# Tuning an antibody Fv against a bacterial HIT domain protein

The target, a bacterial HIT domain-containing protein: MDCIFCKIAKKEILKEFIYKDQEMMVFPDINPIAPVHLLIMPKKHIVDFLDLEDNLLFGKLKTVIQKLIKNQKLEDRGYKIIVNGGGAQIINHLHFHLIGPLGKKVSIE

The starting antibody Fv: VH: QVQLEQSGAEVKKPGSSVKVSCKASGPSFGDFIISWVRQAPGQGLEWMGRIALLADYINYAQKFQGRVTFTADKSTATSYMELRSLKSEDTAVYYCARSRALFSTNPLAVWGLGTTVTVSS VL: DIVMTQSPLSLPVIPGEPASISCRSSQSSPSLYANLFKDWYLQKPGQSPQLLIYLGSYRFSGVPDRFSGSGSGTDFTLTISRVEAEDVGVYYCLQLQKLTQLTFGGGTKLEIK

The site is largely made of target loops. One stretch runs from D29 to P35 and includes hydrophobic I30 and I33 and polar N31. The starting Fv also meets helical I4, F5 and I8, strand residues F27 and I82, and the loop bearing I90.

All structures and binding outcomes here are computed predictions, with no experimental measurements behind them. Each step modifies the baseline, the best design so far. Numbering runs sequentially along each chain rather than following an antibody scheme. Antibody residues carry a VH or VL label, and unlabelled residues belong to the target.

## Step 1: VH S104K

This CDR-H3 substitution is predicted to be tolerated. The serine's backbone hydrogen bond to N31 gives way to one between the lysine's backbone and that of A88. Elsewhere, VH R50 gains a hydrogen bond to N31, while VH L102 leaves I82 and VH F103 leaves I90. Gains and losses seem to cancel, and the baseline stays.

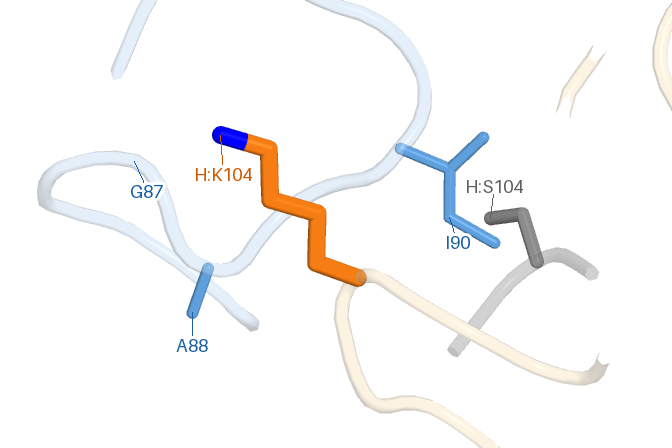
VH S104K near G87, A88 and I90, with the old binder laid onto the new pose; the old side chain is gray, the new one orange and the target blue. Here and below, any dashes link polar atoms that lie close in one sampled model; the discussion ignores those that don't recur across predictions.

## Step 2: VH Y57I and VL L99W

The pair is predicted to be damaging and is dropped. In the baseline, VH Y57 of CDR-H2 lies across P32, I33, A34 and P35, while VL L99 of CDR-L3 only grazes I30 and P32. The variant cannot be placed on the target with confidence. Isoleucine may cover that stretch less well than a broad ring, or tryptophan may crowd its neighbours.

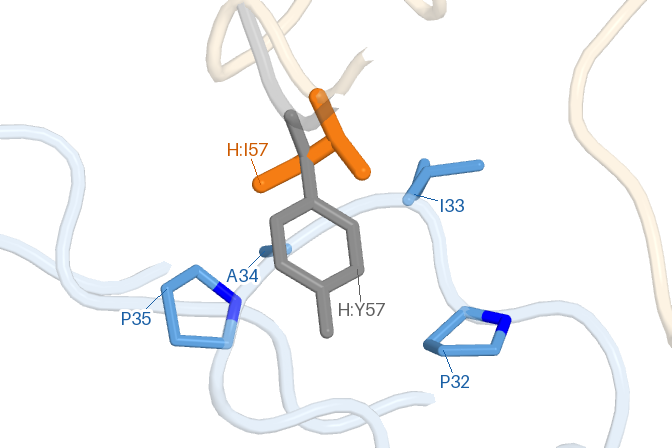
VH Y57I with target residues P32, I33, A34 and P35.

## Step 3: VL Y58F

Removing this CDR-L2 hydroxyl is predicted to be neutral. The tyrosine rests on M1, whereas the phenylalanine rests on I90. CDR-H3 rearranges too: VH F103 reaches H97, and VH L102 trades I33, I82 and its hydrogen bond to N84 for I90. Contacts move without a net benefit, so the tyrosine remains.

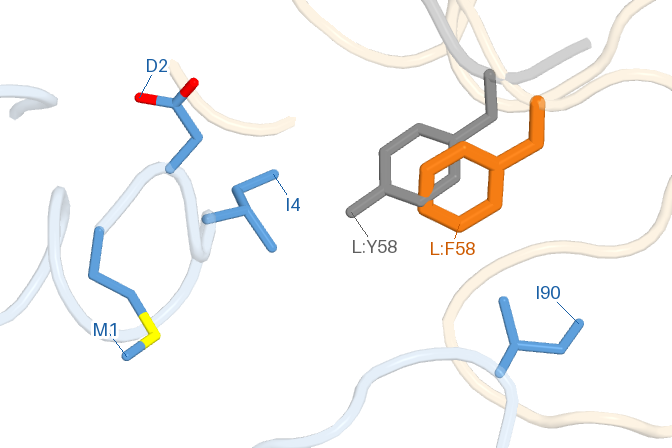
VL Y58F with target residues M1, D2, I4 and I90.

## Step 4: VL F37Y and VL L55F

Together these give a better predicted binder, which becomes the baseline. In CDR-L1, VL F37 sits against I4 and I30, while its tyrosine replacement lies against N31. In CDR-L2, VL L55 touches I4, while the phenylalanine covers I90 and I91.

A ring plausibly suits those two isoleucines, and tyrosine's polar tip may suit the surroundings of N31, though this step cannot divide the credit. The gain comes even as VH L102 loses I33, I82 and N84.

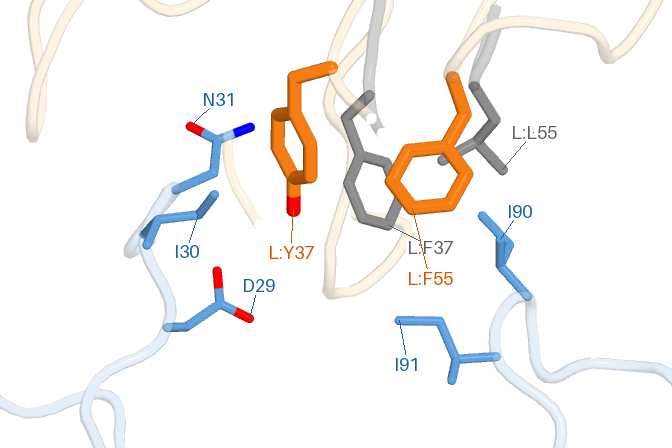
VL F37Y and VL L55F near D29, I30, N31, I90 and I91, with the old binder laid onto the new pose.

## Step 5: VH F103V, VH N106K, VL L36Y and VL Y37I

This combination is predicted to be damaging. In CDR-H3, valine at VH 103 gives up the ring's contact with H97, and lysine at VH 106 replaces a hydrogen bond to N31 with packing against N31 and I33. VL 36 meets I4 as either residue, but isoleucine at VL 37 only skims I30 and N31. Shrinking two aromatic residues may contribute, although no single cause is isolated. None of the four is kept.

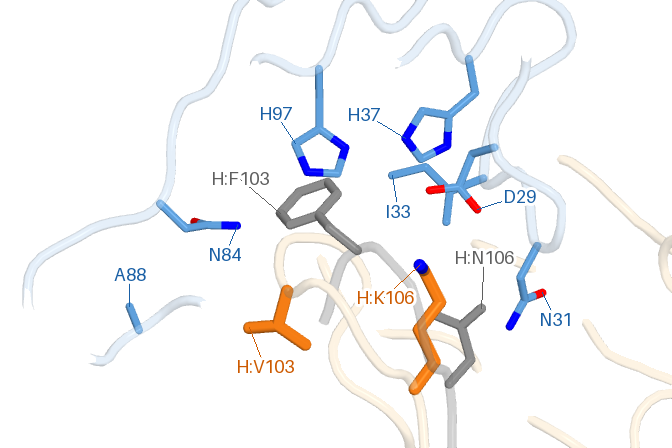
VH F103V and VH N106K with target residues D29, N31, I33, H37, N84, A88 and H97.

## Step 6: VH N106K

On its own, the lysine makes a poorer predicted binder. It exchanges the asparagine's hydrogen bond to N31 for a salt bridge with D29, a hydrogen bond to the N31 backbone, and packing on N31 and I33. That looks attractive locally, but VH F103 loses H97, VL L32 loses I4 and VL Y33 loses F5. Accommodating the longer side chain may cost more than it returns, and the baseline holds.

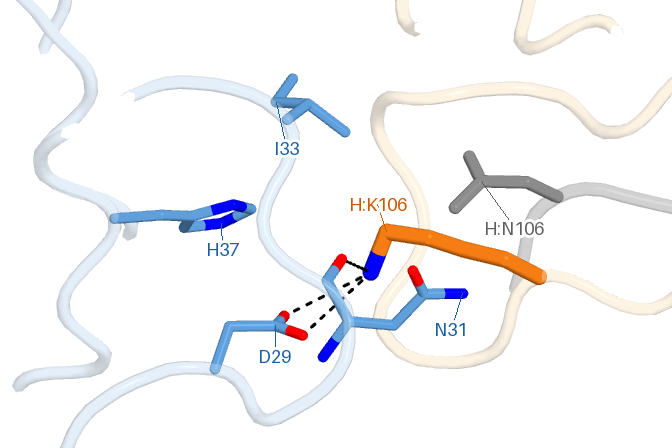
VH N106K with target residues D29, N31, I33 and H37.

## Step 7: VH S104A and VL L96Y

These substitutions are predicted to be damaging and are set aside. VH S104 only brushes D29 and N31, whereas alanine settles against I91. VL 96, in CDR-L3, contacts I30 as either leucine or tyrosine, so the larger ring finds no new partner. VH F103 loses H97 while VH L102 regains I82 and N84. These exchanges do not clearly explain the decline.

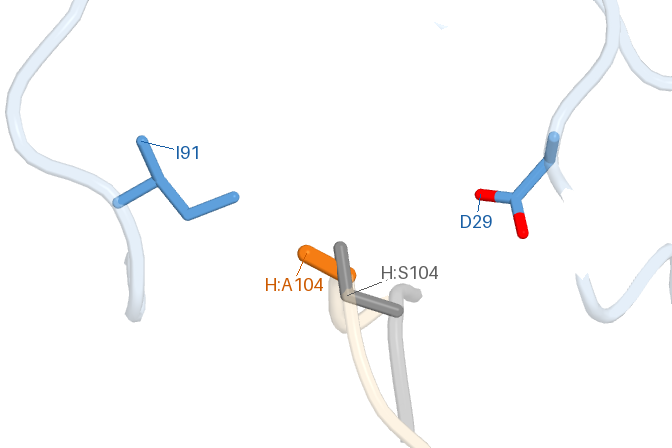
VH S104A with target residues D29 and I91.

## Step 8: VL L102W

Tryptophan at this CDR-L3 position is predicted to be advantageous and joins the baseline. The leucine has no stable contact with the target, the tryptophan barely reaches N31, and VH F103 loses H97. Direct contacts therefore do not account for the gain. The large ring might support the neighbouring antibody loops, but that is conjecture.

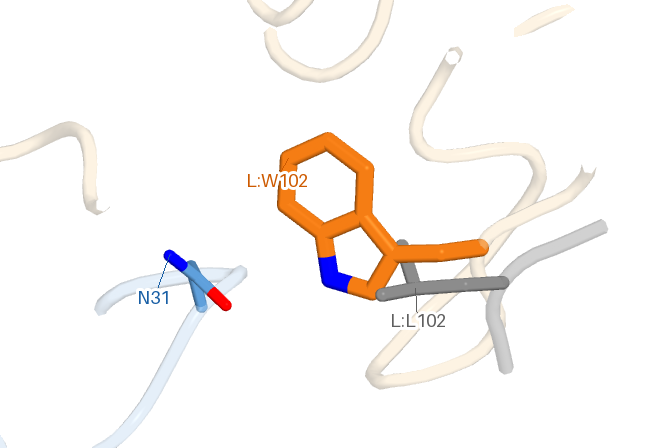
VL L102W with target residue N31.

## Step 9: VH N59E and VL Y37E

Adding these two glutamates yields a poorer predicted binder, so the baseline is unchanged. VH 59, in CDR-H2, scarcely touches P32 before or after. VL Y37 now lies on both I30 and N31, and glutamate retains only I30. VL L99 also loses I30 and P32. A carboxylate may be ill suited to a spot near hydrophobic I30 and acidic D29, though VH N59E could share the blame.

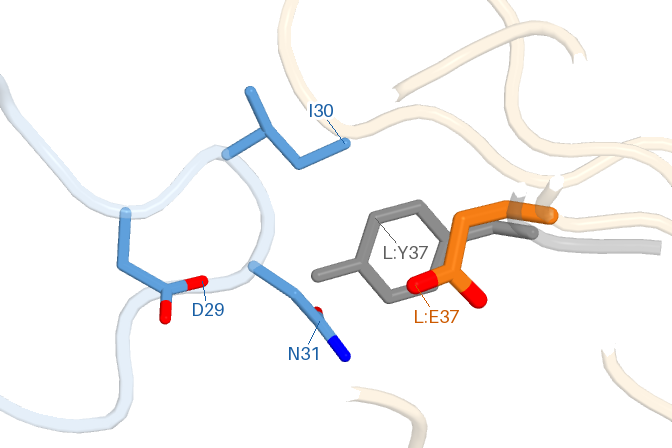
VL Y37E with target residues D29, I30 and N31.

## Step 10: VL S31D and VL L32P

This CDR-L1 pair is predicted to be advantageous, and both substitutions carry forward. VL S31 makes only glancing contact with I30, whereas aspartate forms a salt bridge with K15. Next door, the leucine's contact with I4 is replaced by proline against I13.

The new acid has a positive partner, and proline may steady the loop while offering I13 a nonpolar surface. Either or both could offset the loss of a hydrogen bond from VL Y58 to the I90 backbone.

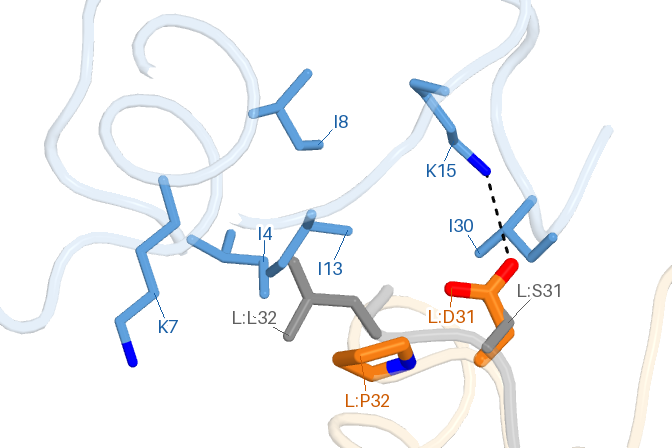
VL L32P and VL S31D with target residues I4, K7, I8, I13, K15 and I30.

## Step 11: VL F55L and VL Y58N

The result is a poorer predicted binder, and neither CDR-L2 substitution is adopted. VL F55 spans I90 and I91, but leucine reaches only I90. VL Y58 also leans on I90, while asparagine finds no lasting contact. VL L36 slips off I4 as well. Removing both rings probably leaves too little hydrophobic surface against the two isoleucines.

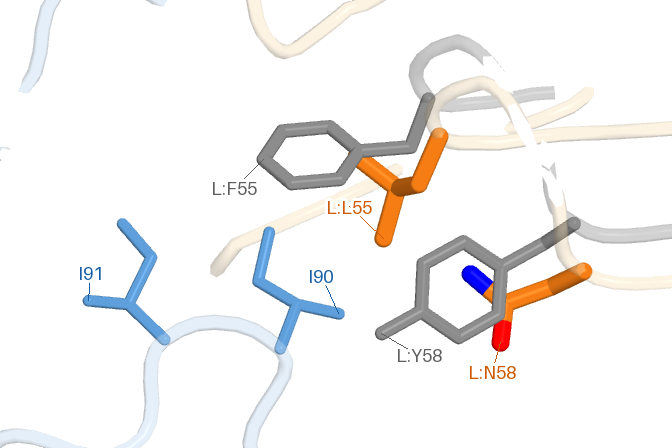
VL F55L and VL Y58N with target residues I90 and I91.

## Step 12: VH A55V and VH F103S

This pair is predicted to be severely damaging and is discarded. In CDR-H2, valine keeps the alanine's contact with A34 and adds the target's L102. VH F103 has no consistent target contact by now, and serine only grazes D29 and I90. Little here explains so large a drop. The branched valine may fit too tightly, or the phenylalanine may support CDR-H3 in this baseline.

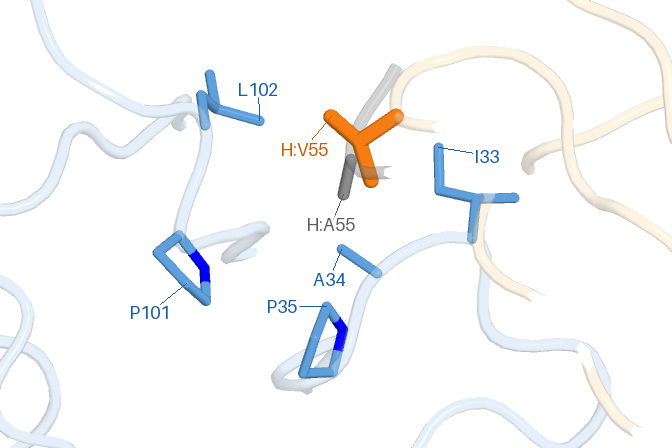
VH A55V with target residues I33, A34, P35, P101 and L102.

## Step 13: VL F55L

Restoring the starting leucine alone is predicted to be damaging. Again it holds I90 but lets go of I91. VH T105 also loses I90, although VL D31 picks up I30. This isolates a preference for phenylalanine in the present baseline, plausibly because the ring covers both isoleucines. VL F55 stays.

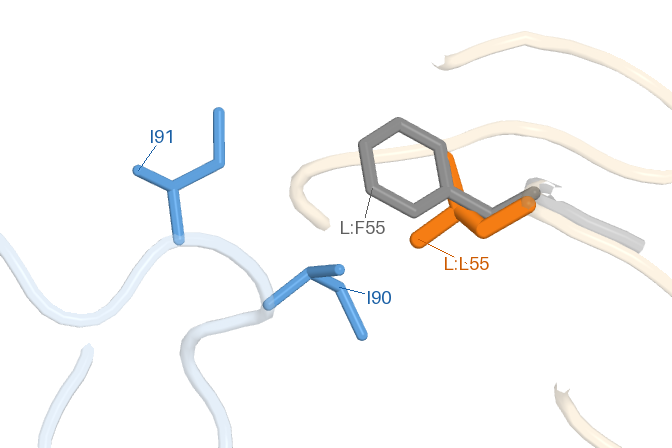
VL F55L with target residues I90 and I91.

## Step 14: VH F103S, VH S104K, VL Y33L and VL F55L

The four together make a better predicted binder and form the new baseline. In CDR-L1, VL Y33 contacts F5 and I30, while leucine nestles among I4, F5, F27 and I30, a good chemical match for that nonpolar patch. VH S104 barely meets N84 and I90, whereas lysine hydrogen bonds to the G87 backbone and lies against A88. Serine at VH 103 just brushes A88, where the phenylalanine had no settled partner.

VL F55L once more gives up I91, but VL L36 now moves there from I4, perhaps compensating. No substitution can claim the gain alone. VH S104K was neutral by itself, VL F55L was unfavorable, and VH F103S belonged to a strongly unfavorable pair, so their surroundings appear to matter.

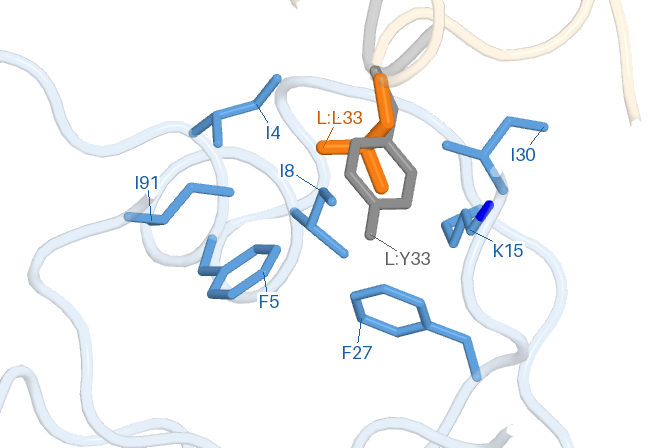
VL Y33L with target residues I4, F5, I8, K15, F27, I30 and I91.

## Step 15: VL L33E and VL L96F

This variant is a far poorer predicted binder and is not retained. Glutamate at VL 33 keeps I4 and I30 and forms a salt bridge with K15, but abandons F5 and F27. Phenylalanine at VL 96 adds N31 to the leucine's contact with I30. Meanwhile, VL P32 loses I13, VL L36 loses I91, and VH K104 loses its hydrogen bond to G87. Placing a charge in the hydrophobic patch is a likely cause, though the new ring may contribute.

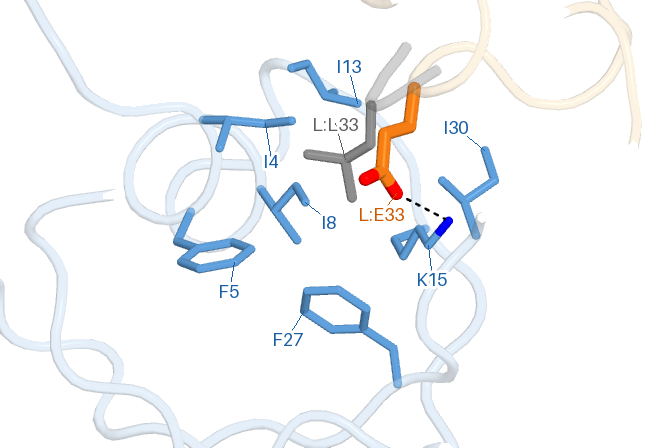
VL L33E with target residues I4, F5, I8, I13, K15, F27 and I30.

## Step 16: VH N106K

In this baseline, the substitution is predicted to be tolerated. The asparagine now hardly touches N31, while lysine hydrogen bonds to the N31 backbone and rests on I33. Unlike in step 6, it displaces neither an asparagine hydrogen bond nor contacts elsewhere, which may explain the milder outcome. With no clear gain, the asparagine stays.

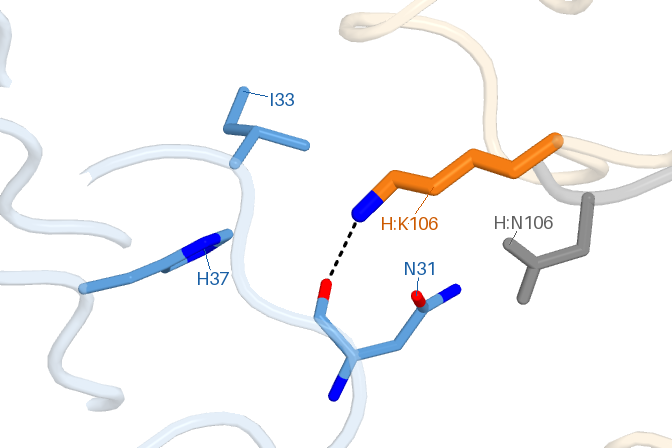
VH N106K with target residues N31, I33 and H37.

## Step 17: VH I33S and VL L99N

These polar replacements are predicted to be damaging, leaving the baseline in place. VH I33, in CDR-H1, lightly touches the target's I33, and VL L99 packs against I30 and P32. Neither replacement maintains a contact. VH R50 also loses its hydrogen bond to N31, and VH L102 leaves I82. The nonpolar faces of this target loop probably need hydrophobic partners.

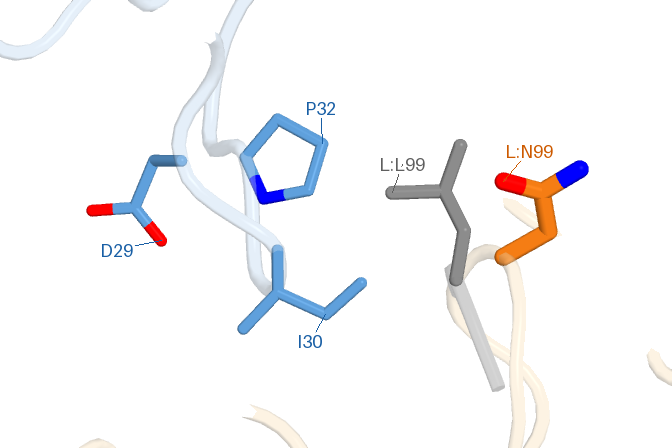
VL L99N with target residues D29, I30 and P32.

## The resulting Fv

The best design overall comes from step 14: VH: QVQLEQSGAEVKKPGSSVKVSCKASGPSFGDFIISWVRQAPGQGLEWMGRIALLADYINYAQKFQGRVTFTADKSTATSYMELRSLKSEDTAVYYCARSRALSKTNPLAVWGLGTTVTVSS VL: DIVMTQSPLSLPVIPGEPASISCRSSQSSPDPLANLYKDWYLQKPGQSPQLLIYLGSYRFSGVPDRFSGSGSGTDFTLTISRVEAEDVGVYYCLQLQKLTQWTFGGGTKLEIK

It is a far better predicted binder than the start, with a confidently modelled interface. It carries VH F103S and S104K, plus VL S31D, L32P, Y33L, F37Y and L102W. VL 55 has returned to its original leucine.

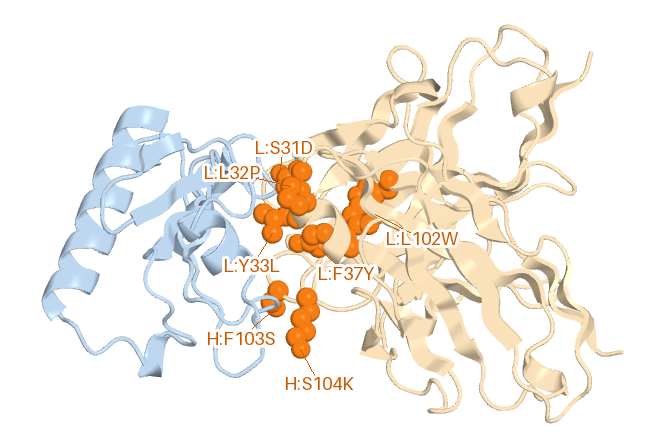
The final complex, with the target pale blue, the binder pale orange and side chains that differ from the start as orange spheres.

## What this target wants from a binder

The predictions favor mostly hydrophobic coverage of the loop from I30 to P35. VL L96 and VL L99 meet I30, aromatic VL Y37 spans I30, N31 and I90, and the ring of VH Y57 covers P32 through P35. Small VH A52 and VH A101 sit against I33, with VH A55 against A34. VH L102 links I33 to I82 and makes a backbone hydrogen bond to N84.

Around that loop, the favored design places leucine at VL 33 against I4, F5 and F27, and proline at VL 32 against I13. I90 and I91 receive nonpolar cover, either from phenylalanine at VL 55 or from leucines at VL 55 and VL 36. Charged residues have specific partners: VL D31 pairs with K15, VH R50 hydrogen bonds to N31 and the P32 backbone, and VH K104 reaches the G87 backbone. Tryptophan is preferred to leucine at VL 102, for unclear reasons.

The predictions argue against acids at VL 33 or VL 37, rings at VL 96, valine at VH 55, and replacing VH Y57 or VL L99, although each was tried only alongside other substitutions. They also warn against trading hydrophobic packing for a salt bridge, since both variants that gain one while losing contact with F5 are poorer predicted binders.